# A nanobody against a Proteinivoraceae phosphoesterase

The target was a phosphoesterase from Proteinivoraceae, possibly a single domain of the full protein.

Target sequence: MIVIPVFSDTHGFKETIKKCGEIAMGYDFFFHLGDNIKDALEIEGFCGKQGFKVVGNTDIGAKGDEKILLTIKGKRILLCHGHQFGVKSGLTRLSYYCEENGIDLAVFGHTHVSLITEINGVKYFNPGSAVLPRGGTIRSYGLISISDEGIWLEIKSL

Starting nanobody (VHH): QVQLVESGGGLVQAGGSLRLSCAASRRDSNIRWMAWFRQAPGKEREFVAKIFVKNGITTYGDSVKGRFTISRDKGKNTVYLQMDSLKPEDTAVYYCAATTGFDNGSSEESFSYWGQGTQVTVSS

Computed backbone of the complex, before any changes:
């Protein structure tokens, strides 16, 4: 069982970034979905743990990957911010990409709205914003649990 | 300091298989990623695959498309590249790379330590 904390849309808020670092200390590595990728660097510096991190739409000029495809326990995991797929307008473009590429789990941010859903056997996970939630949701982060037998997803309050 | 030593290169016929090995400095607990790159004659160095040493998380370059598998010895800083269904276009010098940093990129600049390379030649 591998358990992964997931942060997104931290927008440079230092007290929240420190809290994310405190959470990440309890795990081997973390995901950060952008806005902003520099916040993931600060979390790494605080906790000493590897961040798997992508650029968001407000990371203009920043060095980093727009999306990352990982294989974890035989599961294919996509990390992206989501703006590239227009996720504020729905999951249609993201779902086509995931189905075409054999993705088991897509992890994204951008909307500031936490979400767990499944489309045609592919799981979609947004941890929400650690700082600026929208759509009546709360400040949150995610947990992903992965084993040979499956993927389990939780939204946790901050 | 990290020192990387590749082995397992050689001449193989098209359709064949080869397994490359890369050994890193023993007991260097600071290595986070190990990777394989390759450079064909007249081409730029190209990312092939990488592995997060602690957990075995992997990423592959587009050009190898399920024919190559990166793996590791648990508890050791040794990685392997299993290359199956080899084609003449896989002919290249294969380089092992490593980083102790937090950069999760797949470019040459993401890696601080490099081996000398091992030649793989695929004949028709």

The site combined hydrophobic strand residues (F52, L70 and I72) and a loop phenylalanine (F29) with polar residues including D28, E44, Q50 and K53. The nanobody initially met it with W33 of CDR1, much of CDR2, and F102 and N104 of CDR3. Numbering is sequential along each chain and follows no antibody scheme, and all mutations are in the binder. The structures and outcomes described here were computed, not measured.

## N30G/I57V

Predicted affinity decreased sharply with N30G/I57V. Binder N30 had made no lasting contact, whereas I57 had rested against target F29, F52, L70 and I72. Valine is a carbon shorter, and glycine may have loosened CDR1, but the variant could not be placed reliably on the target, leaving the cause open.

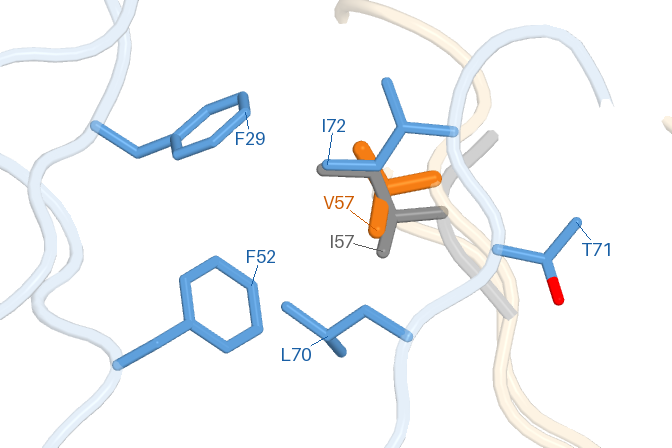
I57V, with the old side chain in gray, the new one in orange, and target F29, F52, L70, T71 and I72 in blue. Here and below, any dashes link polar atoms that lie close in one sampled model; only those that persist from model to model count as bonds in the text.

## K54Y/D103A/E109K

The variant K54Y/D103A/E109K showed a large decrease in predicted affinity and no dependable binding geometry. Binder K54 had formed a salt bridge with target D28, which tyrosine cannot reproduce. D103 and E109 had only grazed target K53 and K63, though changing their charges may also have mattered.

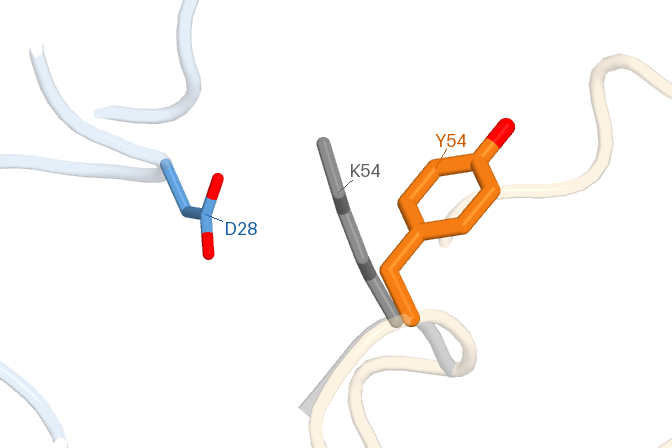
K54Y beside target D28.

## R32L/F102N

With R32L/F102N, predicted affinity fell far below that of the start. Binder F102 had lain across target E44, G48, K49 and Q50, while R32 had brushed G48 and Q50. No clear complex emerged to show which replacement was poorly tolerated.

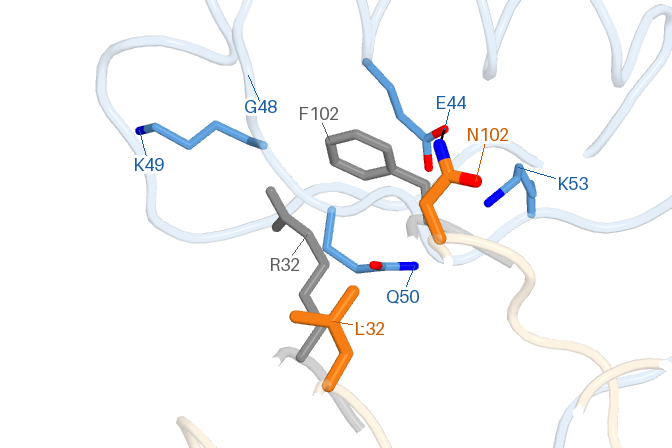
F102N and R32L with target E44, G48, K49, Q50 and K53.

## F52L/I57A/E109R

Combining F52L/I57A/E109R decreased predicted affinity greatly. Binder F52 had packed against target Q50 and F52, so shrinking it together with I57 plausibly left the hydrophobic patch underfilled. E109R also reversed a charge near target K63. The variant's own contacts remained uncertain.

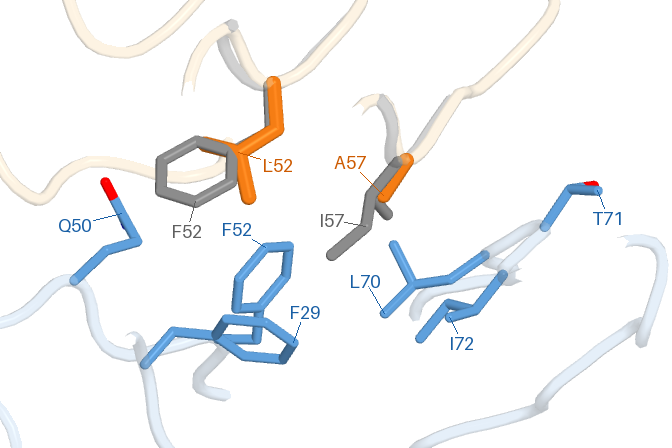
I57A and F52L, laid onto the earlier design's pose, with target F29, Q50, F52, L70 and I72.

## R32S/G105N

A steep decrease in predicted affinity followed R32S/G105N, and the model settled on no trustworthy arrangement. Binder R32 had been peripheral, and G105 had scarcely reached target D65. Such light contacts do not explain the loss.

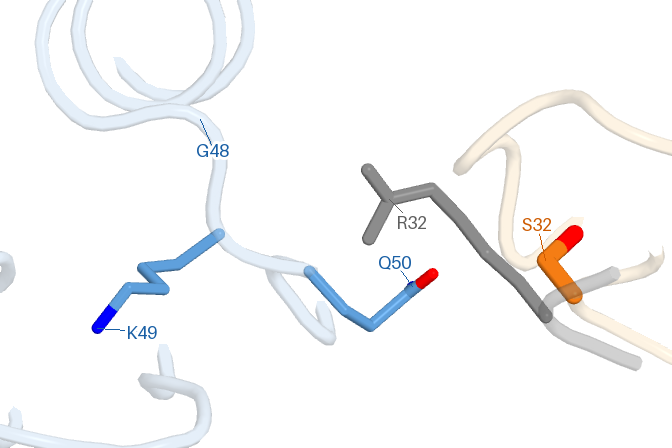
R32S near target G48, K49 and Q50.

## T58S/D103L

T58S/D103L also lowered predicted affinity by a wide margin. Binder T58 had shared a backbone hydrogen bond with target T71, which serine could in principle keep. Threonine's branching may have steadied that backbone, or binder D103 may have usefully attracted target K53. Without a reliable complex, both ideas remained conjecture.

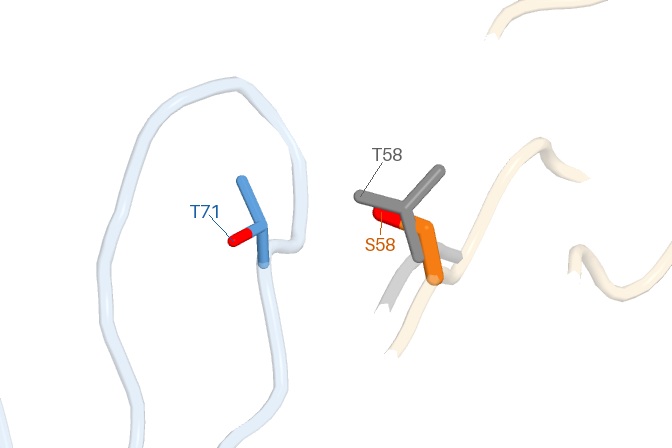
T58S beside target T71.

## R32L/K54I/E109Y

Predicted affinity dropped heavily for R32L/K54I/E109Y, so the start remained the running best. Three charged side chains became neutral, including the lysine paired with target D28. Losing that salt bridge was one possible cause, although no credible placement was available to inspect.

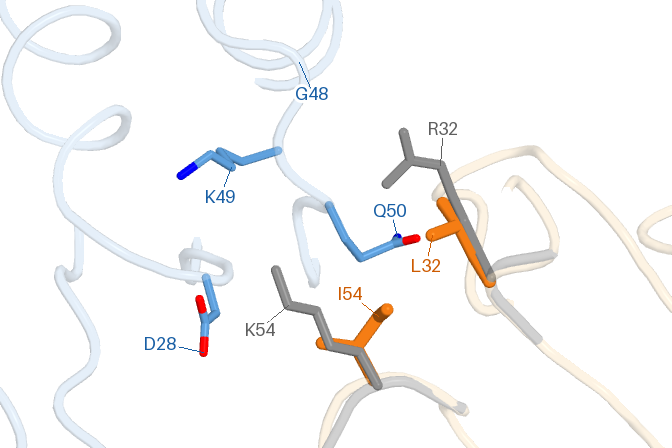
K54I and R32L, laid onto the earlier design's pose, with target D28, G48, K49 and Q50.

## W33F/I57V/F102S

With W33F/I57V/F102S, predicted affinity increased greatly, and this variant became the running best. Binder W33 had hydrogen-bonded to target Q50 and packed against target F52, whereas the smaller F33 packed against both. V57 retained the hydrophobic partners of isoleucine. S102 exchanged aromatic packing for a hydrogen bond to target E44, keeping the backbone bonds to target Q50 and K53.

Elsewhere, binder R32 gained a hydrogen bond to target Q50, while T59 lost its bond to the backbone of target L69 and N104 its bond to target D65. The smaller side chains may have let the nanobody seat better, but no single mutation could be credited.

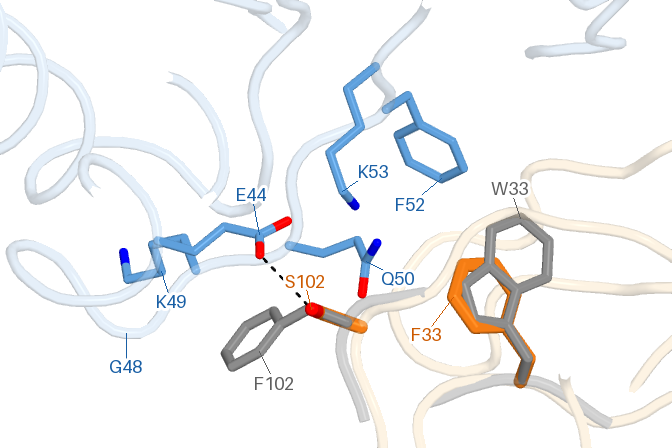
F102S and W33F with target E44, G48, K49, Q50, F52 and K53.

## K54R/V57I/S102F

K54R/V57I/S102F left predicted affinity essentially unchanged and was not carried forward. Binder R54 preserved the salt bridge to target D28, I57 met the same partners as valine, and F102 recovered its earlier packing in place of the bond to target E44. Binder R32 lost its bond to target Q50.

Reversing two of the preceding mutations at little cost pointed to W33F as the likely source of the earlier gain, although the accompanying K54R prevented a clean comparison.

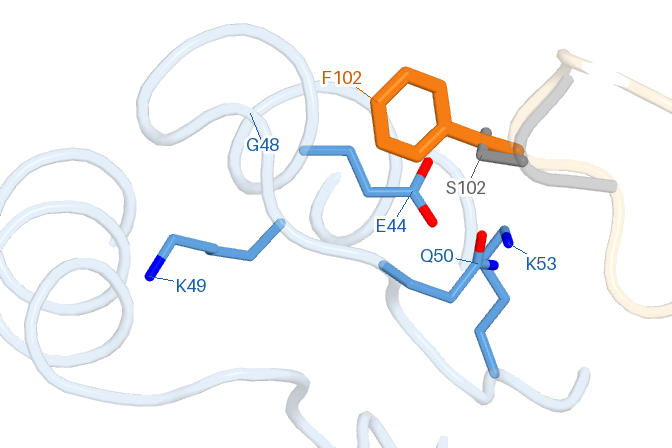
S102F with target E44, G48, K49, Q50 and K53.

## F33L/S102P/N104F

Against the running best, F33L/S102P/N104F gave a large decrease in predicted affinity, with no well-defined complex. Binder N104 had packed against target F52 and hydrogen-bonded to both the backbone and side chain of target K53. A phenyl ring cannot replace an amide in such bonds. Proline also removed the hydroxyl and backbone NH at binder position 102, and leucine the ring at 33, so each mutation could have contributed.

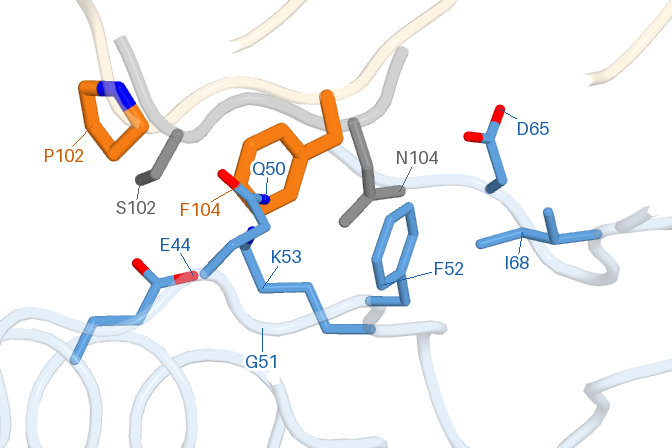
N104F and S102P, laid onto the earlier design's pose, with target E44, Q50, F52, K53 and D65.

## F33Y/V57T/N104Y

Predicted affinity decreased strongly with F33Y/V57T/N104Y. Hydroxyl groups were introduced at binder positions 33 and 57, both of which had packed against target F52, and a bulky ring replaced N104 beside target K53. Burying polar groups or losing the amide may have been costly, but the new contacts could not be established.

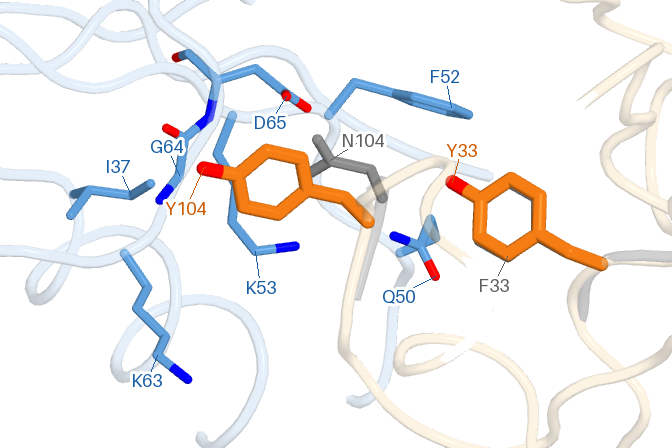
N104Y and F33Y, laid onto the earlier design's pose, with target Q50, F52, K53 and D65.

## F33W/G56N/T59Y

The combination F33W/G56N/T59Y sharply reduced predicted affinity and left the binding mode unresolved. Binder G56 had skimmed target T71, and T59 had skimmed L69 and L70. Larger residues there may have crowded this edge, and restoring tryptophan may have undone the earlier gain.

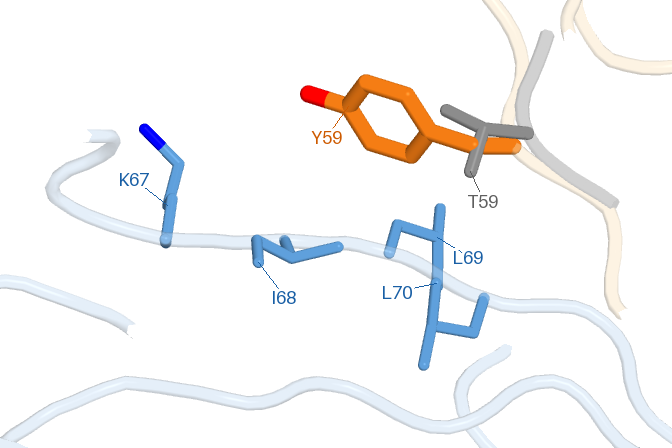
T59Y beside target K67, I68, L69 and L70.

## N55A/G105S

Predicted affinity increased with N55A/G105S, making it the new running best. Binder A55 still packed against target F29 but lacked asparagine's hydrogen bond to target D28. S105, like glycine, only brushed target D65. These contacts do not explain the gain, although they suggest that the lost bond was dispensable.

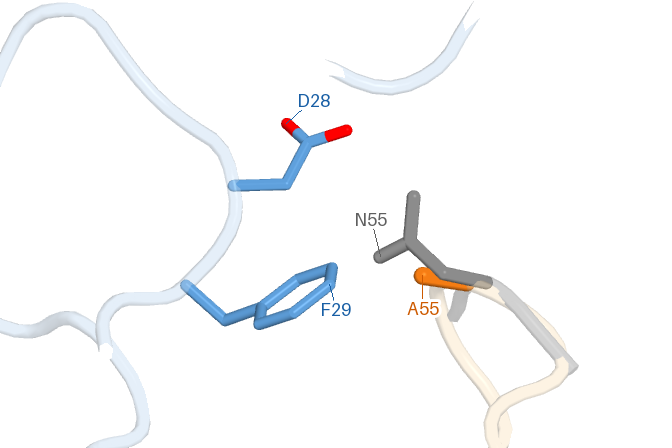
N55A with target D28 and F29.

## F52V/G56S

F52V/G56S brought a large decrease in predicted affinity, without a convincing complex. Binder F52 had spanned target F29, Q50 and F52, a surface that valine is probably too small to cover. Replacing G56 may also have strained CDR2, since glycine permits backbone angles that other residues disfavor.

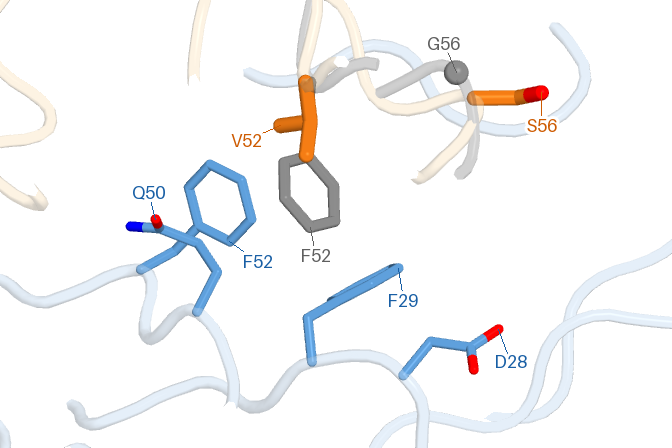
F52V and G56S with target D28, F29, Q50 and F52.

## F33Y/F52W/S102R

For F33Y/F52W/S102R, predicted affinity decreased greatly. Binder Y33 and W52 kept their packing partners, and Y33 added a hydrogen bond to target Q50. R102 traded serine's bond to target E44 for packing against E44 and G48 and a bond to the G48 backbone. Binder S106 and S110 gained bonds to target D65 and K63, respectively.

However, binder R32 lost its bond to the target G48 backbone and its packing against Q50, and K54 stopped packing against target D28. The bulkier residues may have displaced their neighbors at a cost that the new hydrogen bonds did not repay.

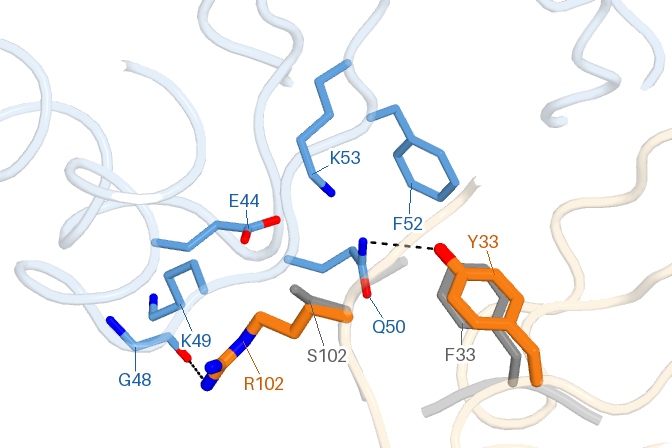
S102R and F33Y with target E44, G48, K49, Q50, F52 and K53.

## The resulting design

The overall best design carried W33F/N55A/I57V/F102S/G105S, with a confidently modelled interface and far higher predicted affinity than the start.

Its sequence: QVQLVESGGGLVQAGGSLRLSCAASRRDSNIRFMAWFRQAPGKEREFVAKIFVKAGVTTYGDSVKGRFTISRDKGKNTVYLQMDSLKPEDTAVYYCAATTGSDNSSSEESFSYWGQGTQVTVSS

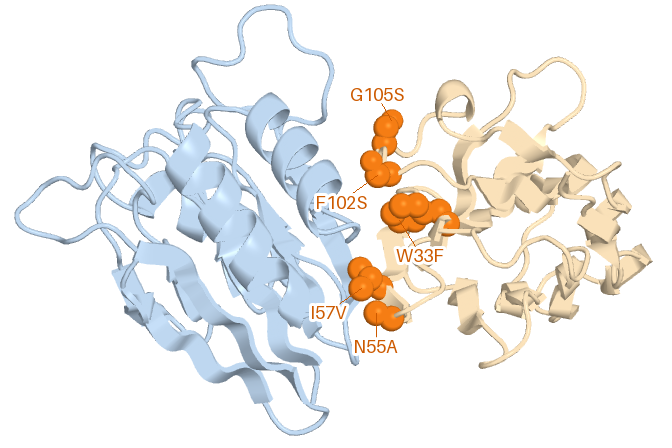
The whole final complex, with the target in pale blue, the binder in pale orange, and side chains that differ from the start as orange spheres.

## What this target wants from a binder

The predictions favor a compact hydrophobic center. Binder F33 and F52 covered target Q50 and F52, A55 met target F29, and valine or isoleucine at 57 reached target F29, F52, L70 and I72.

Around that center they favor lysine or arginine at binder position 54 beside target D28, R32 beside target G48 and Q50, and N104 against target K53. Backbone hydrogen bonds tied binder T58 to target T71 and position 102 to target Q50 and K53, with either serine or phenylalanine acceptable at 102.

The predictions disfavor shrinking or enlarging binder F52, replacing F33 or G56, putting alanine or threonine at 57, neutralizing R32 or K54, and placing an aromatic ring at 104. Because mutations always came in groups, each of these preferences remains an inference.